# Refining a helical minibinder against a DUF86 protein

The starting design is an 84-residue minibinder that lays its first two helices against a bacterial DUF86 domain-containing protein.

Target sequence: MSNPLRDADYLEHIQDAIAKVFRYTKGKNESDFLGDELVQDGVIRNLEIVGEAVSKLTPELKARHADVPWGDISGMRNRLIHGYVTVNLEIVWSTVVKVLPEFRDKVTVIQRLLSQSGS

Starting binder sequence: SEAARRLENVDQLAWLFNIAYRMSGGDGTAELAEAVEEVTRFNEDLAEAGEPEISEAELLAELREENPEGAEVLADYFRSVRSQ

In silico complex, binder last:
């Protein structure tokens, strides 16, 4: 059952997973990513963690921040991970560089608002 | 199978457009251009790999099921590109 007191924990899990993705891909371009199975596995695992943590956030939190496409993010694993093919890995890379930075910034705002109201 | 891979490619590309479009709030010209650029690049990669490209009609049909507003925006973009 969803618990508002645990939203802050799940948001922290999301930030930690995103930070790992950025750390694993730092200094790499797409060609580097496509050629490095260890980085690929680490990125994919942490994107899965993000999706799962989003699924556990309360509906109330999500309704307050409807500017975030929560459903698309929680479905990310099913959409990105069907096996290792170059075309699919390019979509994973695009997600890392095009989607995650904006999502991280939105989560940061949510965390600040929660700490202001829940302290 | 090749048919199953094609359906996966269409689904993944539609998902990428949807999440990029929705993350931007649905009215960012620069964000739309970026998302459309990814569609174009994805198709170029498919062509280089010898795989069938995803048609505009296939992509729009997939988007209409999840994001009819985004599908309409992308359809308008496709029409504008053809008029140039």
């Amino acid at each position: 059952m969803s618990n508002p007191l645990r939203d802050a924990d799940y948001l922290e899990h999301i930030q930690d997973a995103i930070a790992k993705v950025f750390r694993y891909t730092k200094g790499k371009n797409e060609s580097d990513f496509l050629g490095d199975e260890l980085v690929q596995d680490g990125v994919i695992r942490n994107l899965e963690i993000v999706g799962e943590a989003v699924s556990k956030l309360t509906p109330e939190l999500k309704a307050r921040h409807a500017d975030v496409p929560w459903g698309d993010i929680s479905g990310m694993r099913n959409r990105l991970i069907h096996g290792y093919v170059t075309v699919n890995l390019e979509i994973v890379w695009s997600t890392v560089v095009k989607v995650l930075p904006e999502f991280r910034d939105k989560v940061t705002v949510i965390q600040r608002l929660l700490s202001q109201s829940g302290s | 199978s090749e048919a199953a891979r094609r359906l996966e490619n269409v689904d993944q590309l539609a998902w990428l457009f949807n999440i990029a479009y929705r993350m931007s709030g649905g009215d960012g010209t620069a964000e739309l251009a970026e998302a459309v650029e990814e569609v174009t690049r994805f198709n170029e990669d498919l062509a280089e790999a010898g795989e069938p490209e995803i048609s505009e009609a296939e992509l729009l049909a997939e988007l209409r099921e999840e994001n009819p507003e985004g599908a309409e925006v992308l359809a308008d973009y496709f029409r504008s590109v053809r008029s140039q």

Helix 1 supplies most of the interface. Its W15 lies against target M76 and R79, while L16, I19 and M23 cover a partly nonpolar surface that includes target I91, V99 and F103. Binder D11 and R22 form salt bridges with target R79 and D72, respectively. Helix 2 adds further packing and charge pairs, and helix 3 reaches target R79 through E66.

All structures and outcomes here are computed predictions, untested by experiment. Each design is made from, and compared with, the best so far, called the reference.

## Design 1: I19Q+R22K

Once I19Q+R22K is introduced, predicted binding becomes far weaker. In helix 1 of the reference, I19 rests against target D72, I73 and V99, while R22 touches target P69 and pairs with D72. The variant cannot be placed reliably. Since lysine keeps the positive charge, the likelier cause is polar glutamine at a largely nonpolar contact. The reference stands.

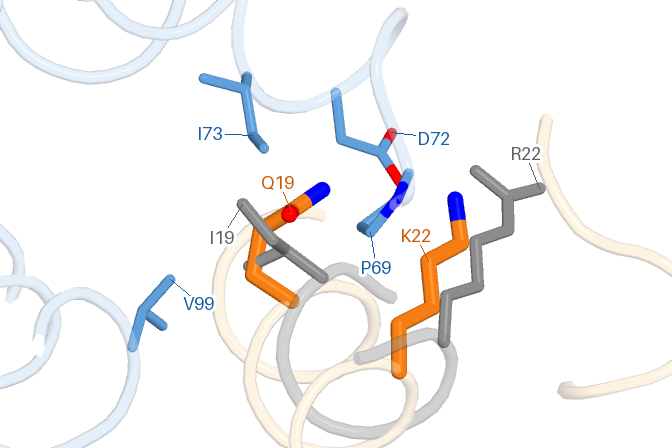
I19Q+R22K laid onto the reference pose near target P69, D72, I73 and V99, with old side chains gray, new ones orange and target residues blue. Here and below, any dashes link polar atoms that lie close in one sampled model; the description keeps to bonds found in a majority of the models.

## Design 2: R41Y+E66S

The R41Y+E66S form of the binder is predicted to grip the target far less tightly. R41 in helix 2 pairs with target E30, and E66 in helix 3 with target R79. Both replacements are uncharged, and no dependable pose emerges. Losing these salt bridges may explain the decline, though their shares cannot be separated. Neither replacement is kept.

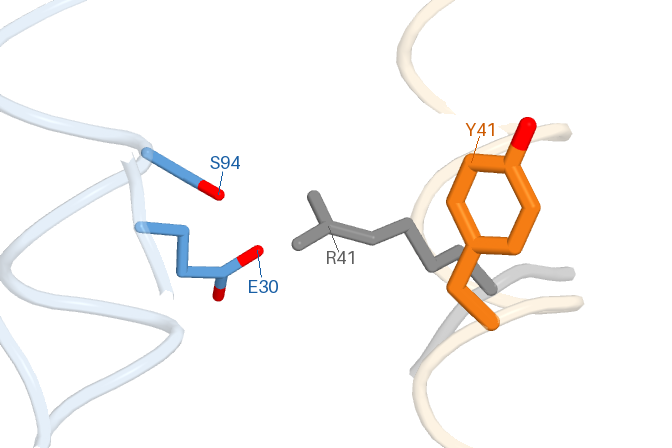
R41Y superimposed on the reference pose, beside target E30 and S94.

## Design 3: N9I+M23Y

I'd call N9I+M23Y a heavy loser for predicted binding. In helix 1, N9 only grazes target V87 and N88, whereas M23 nestles among target P69, I73, E102, F103 and K106. The variant's placement is uncertain, but a rigid tyrosine ring plausibly fits badly where flexible methionine can adapt. The pair is dropped.

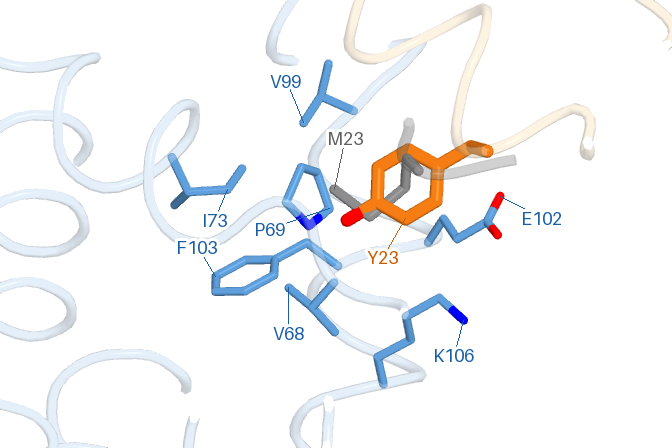
M23Y among target P69, I73, E102, F103 and K106.

## Design 4: Q12S+S24P

Scoring Q12S+S24P suggests poorer predicted binding. Binder Q12 hydrogen-bonds to target N88 and the backbone of R79, while S24 just brushes target E102. Serine may be too short to make glutamine's bonds, and proline may distort the end of helix 1. No trustworthy pose is available to distinguish these explanations, and the starting design remains the reference.

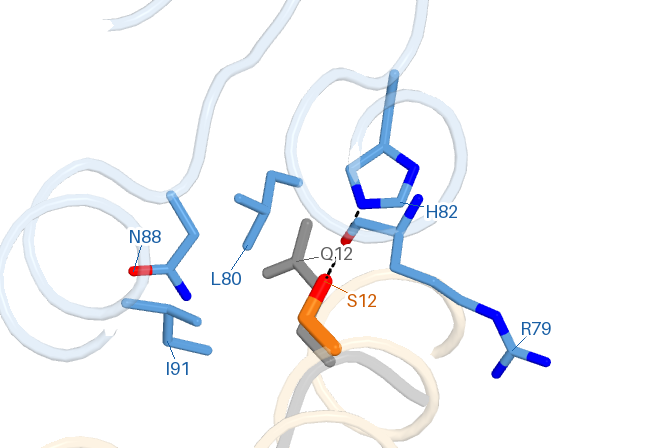
Q12S near target R79, L80, N88 and I91.

## Design 5: N9L+I19V

Once N9L+I19V is introduced, the design is predicted to become a tighter binder. In helix 1, V19 keeps isoleucine's branched, nonpolar character and its contacts with target D72 and V99, but no longer reaches I73. L9 merely skims target N88.

Elsewhere, binder L13 gains packing against target I91, and F42 moves from target V87 to N88 and E90. Binder Q12 loses its bond to N88, and D45 its packing against E90. The benefit may come from this resettling as a whole. Both replacements enter the reference.

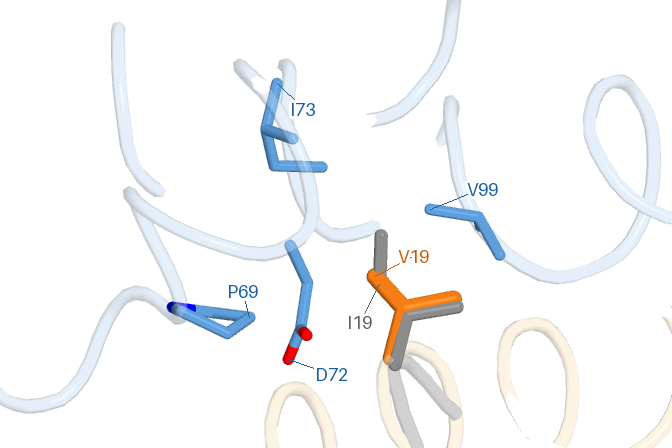
I19V beside target P69, D72, I73 and V99.

## Design 6: D11E+Q12N

The D11E+Q12N form is modelled to grip the target about as tightly as the reference. In helix 1, the longer E11 loses the salt bridge to target R79. The shorter N12 stays against target I91 but hydrogen-bonds to N88 instead of the R79 backbone. Binder E8 also gains a bond to N88, so new interactions may offset those lost. The reference is unchanged.

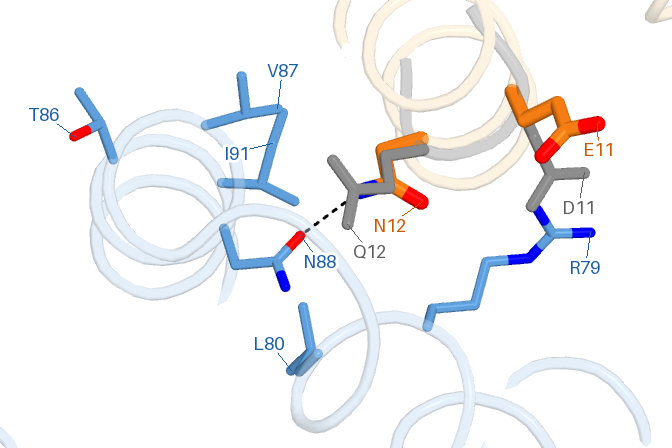
D11E+Q12N near target R79, N88 and I91.

## Design 7: A20Y+M23Y

I'd call A20Y+M23Y a loser for predicted binding, by a wide margin. A20 has no steady target contact, while M23 occupies the site between target P69 and F103. Two bulky rings may crowd this end of helix 1, and no reliable pose results. Suspicion falls again on M23Y, though it has not been tested alone. Both are discarded.

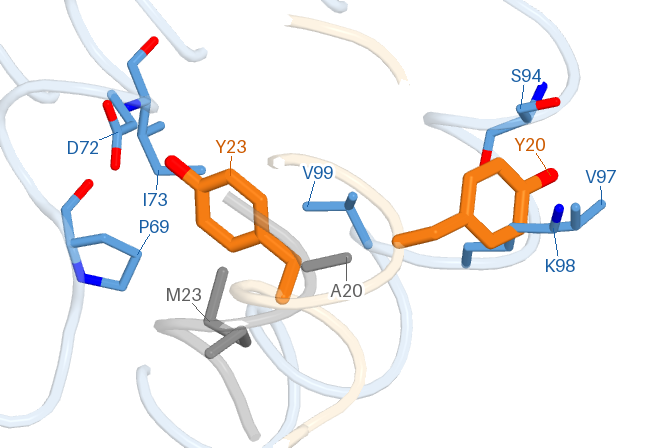
A20Y+M23Y laid onto the reference pose near target P69, I73, K98 and V99.

## Design 8: E8Q+E38D

Scoring E8Q+E38D suggests better predicted binding. E8Q removes a charge early in helix 1, and its glancing contact moves from target T86 to V85. In helix 2, the shorter D38 keeps the salt bridge to target K98 but loses the hydrogen bond to S94. Binder L9 now packs against target I91, and N18 bonds to target D72. Helix 1 may therefore seat better, although neither replacement can claim the credit alone. Both are carried forward.

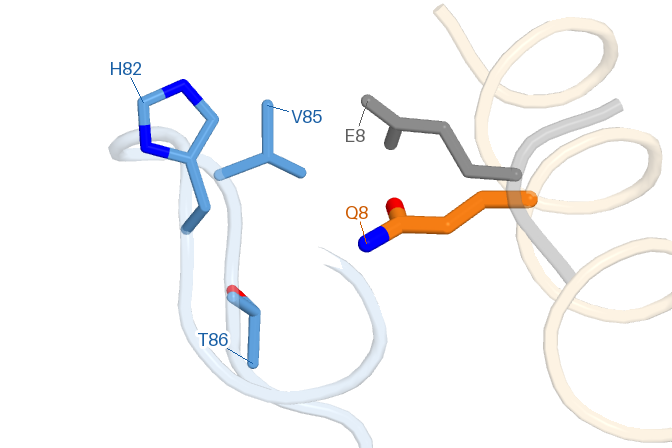
E8Q near target H82, V85 and T86.

## Design 9: E34A+F42L

Once E34A+F42L is introduced, predicted binding is neither clearly tighter nor weaker. Both helix 2 positions keep their partners: A34 touches target K98, and L42 touches target E90 and I91. Smaller nonpolar side chains apparently suffice here. Binder D38 gains a bond to target S94, while the contacts that L9 and N18 had just acquired disappear. The reference stays.

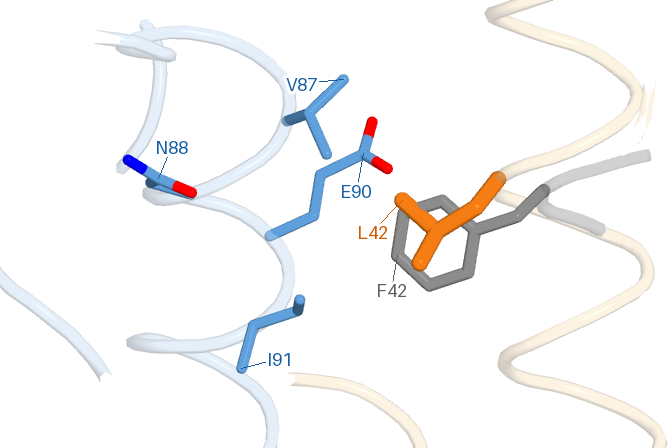
F42L beside target V87, N88, E90 and I91.

## Design 10: L16N+M23N

The L16N+M23N form is expected to grip the target far less tightly. Binder L16 lies against target S94, and M23 against a group that includes target P69, I73 and F103. Asparagine is short and costly to bury without hydrogen-bond partners, so helix 1 probably loses important nonpolar packing. The variant finds no convincing pose and is set aside.

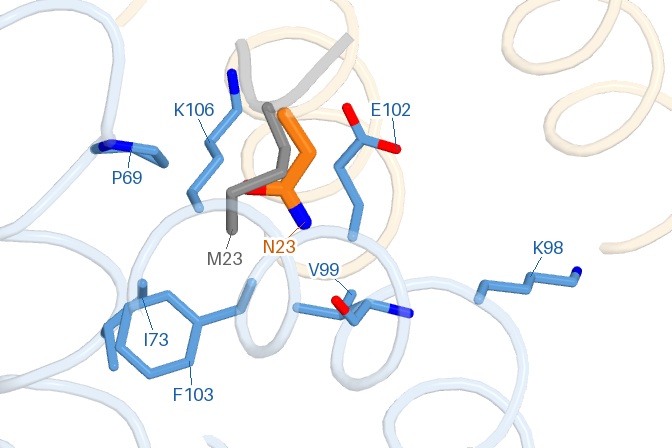
M23N overlaid on the reference pose among target P69, I73, E102, F103 and K106.

## Design 11: L16Y+N18E

I'd call L16Y+N18E a major loser for computed binding. In helix 1, Y16 retains contact with target S94 and adds I91, but E18 turns a hydrogen bond with target D72 into a close approach of negative charges. The pose shifts, and binder L9 leaves I91. Repulsion, extra bulk or both could be responsible. Neither replacement is retained.

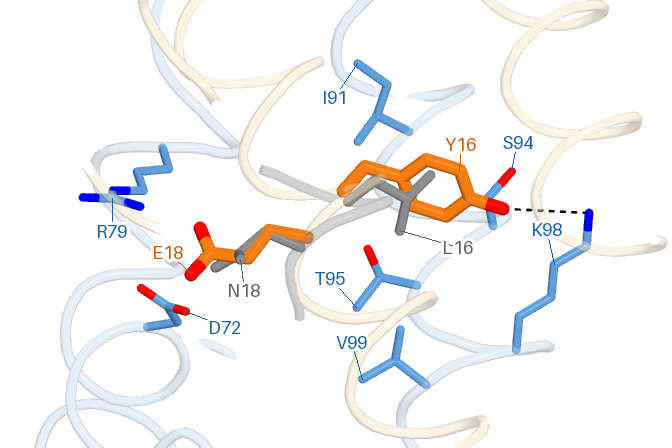
L16Y+N18E near target D72, I91 and S94.

## Design 12: R22F+E66Y

Scoring R22F+E66Y suggests poorer modelled binding. In helix 1, F22 gives up the salt bridge to target D72 and only grazes D67 and P69. In helix 3, Y66 trades a salt bridge with target R79 for a hydrogen bond and packing. Binder L9 also loses target I91. The lost interactions seem to outweigh any relief of repulsion between binder E66 and target D72, and the reference holds.

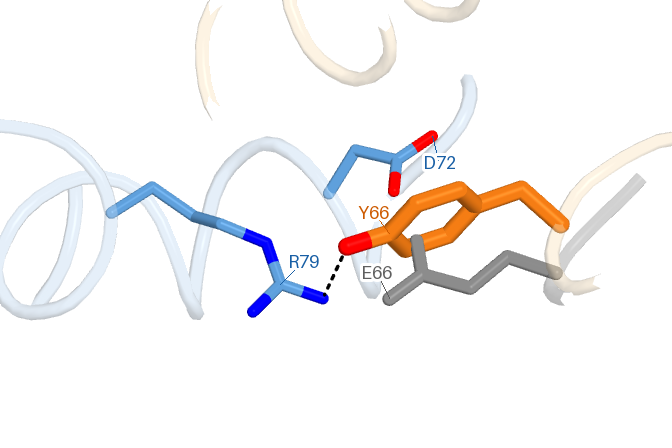
E66Y beside target D72 and R79.

## Design 13: Q12F+F42R

Once Q12F+F42R is introduced, the design is predicted to become a weaker binder. In helix 1, F12 touches target R79, N88 and I91 but cannot make glutamine's bond to the R79 backbone. In helix 2, R42 exchanges packing against target E90 and I91 for a salt bridge to E90, which binder R41 also gains. These charge pairs apparently fail to compensate, especially as binder L9 loses target I91 and W15 loses target L80. The pair is dropped.

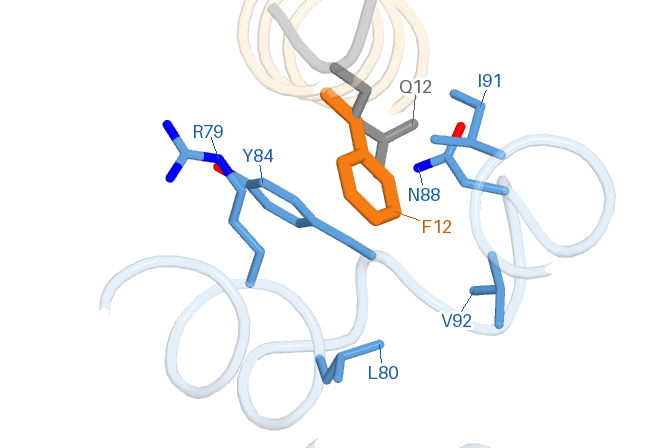
Q12F among target R79, L80, N88 and I91.

## Design 14: R22K+G28P

The R22K+G28P form is predicted to grip the target more tightly. K22 in helix 1 preserves the packing against target P69 and the salt bridge to D72. Position 28 has no steady target contact before or after, though proline might stiffen the start of helix 2. Binder D11 gains a bond to target Y84, and M23 trades target I73 for V99.

These modest changes do not clearly explain the gain. Lysine's acceptability here does, however, point toward I19Q as the problem in design 1. R22K and G28P both join the reference.

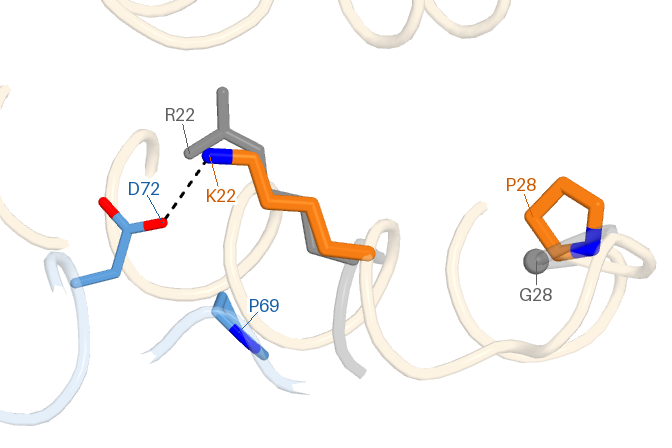
R22K+G28P, with target P69 and D72.

## Design 15: R5Y+L9W

I'd call R5Y+L9W a loser for predicted binding. Early in helix 1, R5 has no steady partner, and tyrosine there only brushes target T86. W9 rests against target N88, in a loop, instead of I91. The large indole may be unable to reproduce leucine's nonpolar fit. The reference is retained.

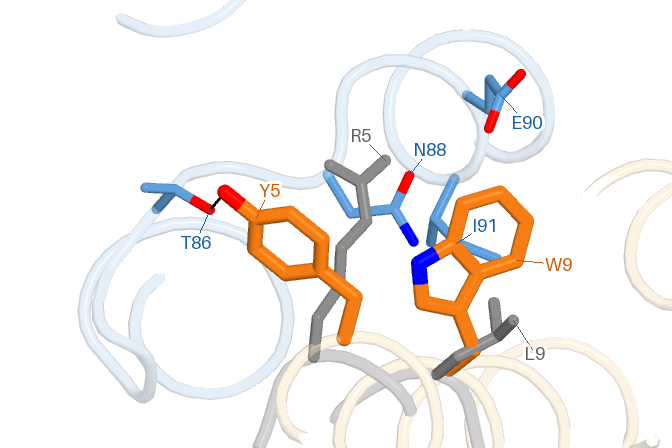
R5Y+L9W near target T86, N88, E90 and I91.

## Design 16: R5E+Q12M

Scoring R5E+Q12M suggests poorer predicted binding. Position 5 of helix 1 still lacks a steady contact. M12 lies against target R79, N88 and I91 but, like phenylalanine, forfeits the backbone hydrogen bond. Binder Q8 loses its contacts with target Y84 and T86, and L9 slips from target I91 to V87. Extra packing at position 12 again seems a poor substitute for a polar anchor, and neither replacement is kept.

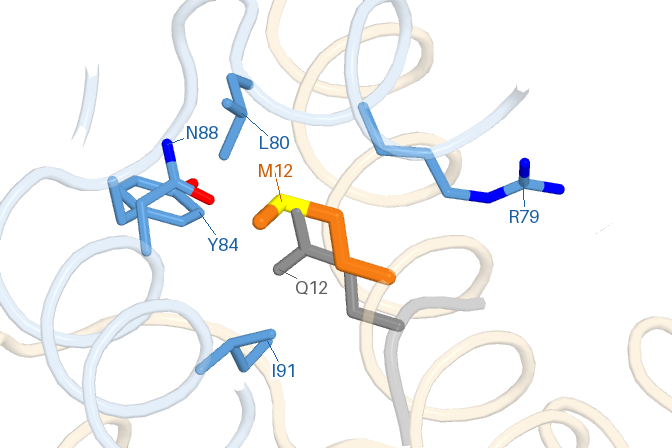
Q12M among target R79, Y84, N88 and I91.

## The final design and what the target favors

Design 14 is the best overall. It carries E8Q+N9L+I19V+R22K+G28P+E38D and is predicted to bind far better than the starting design.

Final binder sequence: SEAARRLQLVDQLAWLFNVAYKMSGGDPTAELAEAVEDVTRFNEDLAEAGEPEISEAELLAELREENPEGAEVLADYFRSVRSQ

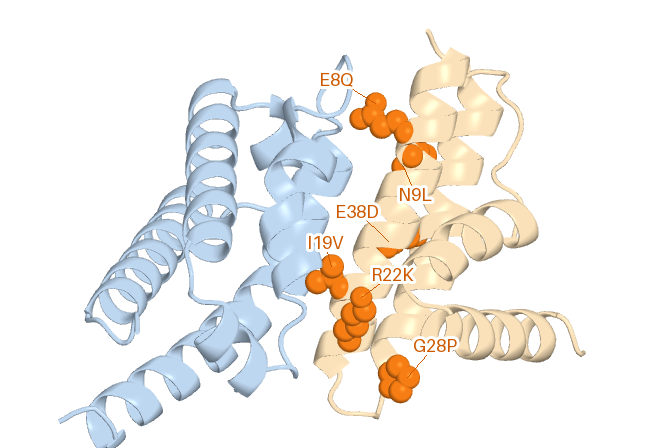
The final complex, with the target pale blue, the binder pale orange and side chains that differ from the start as orange spheres.

The predictions favor a nonpolar stripe along binder helix 1. L9 and L13 meet target I91, L16 meets S94, V19 meets V99, and flexible M23 fits among P69, V99 and F103. Binder W15, never replaced, covers target M76, R79, L80 and T95 and bonds to the D72 backbone.

Around this stripe, they favor matched polar groups: an amide at binder position 12 that can bond to target R79 or N88, and a positive residue at 22 and a neutral hydrogen-bonding one at 18, both facing target D72. Binder Q8 and D11 engage the loop at target Y84. Acids at binder positions 11, 38 and 66 complement target R79 and K98, and binder R41 complements target E30. Position 42 appears to accept phenylalanine or leucine against target I91.

The predictions disfavor designs with polar amides at binder positions 16, 19 or 23, aromatic rings at 9, 16, 20 or 23, serine or nonpolar residues at 12, an acid at 18, or loss of charge at 22, 41 and 66. Because every replacement comes in a pair, these preferences remain inferences about the individual positions.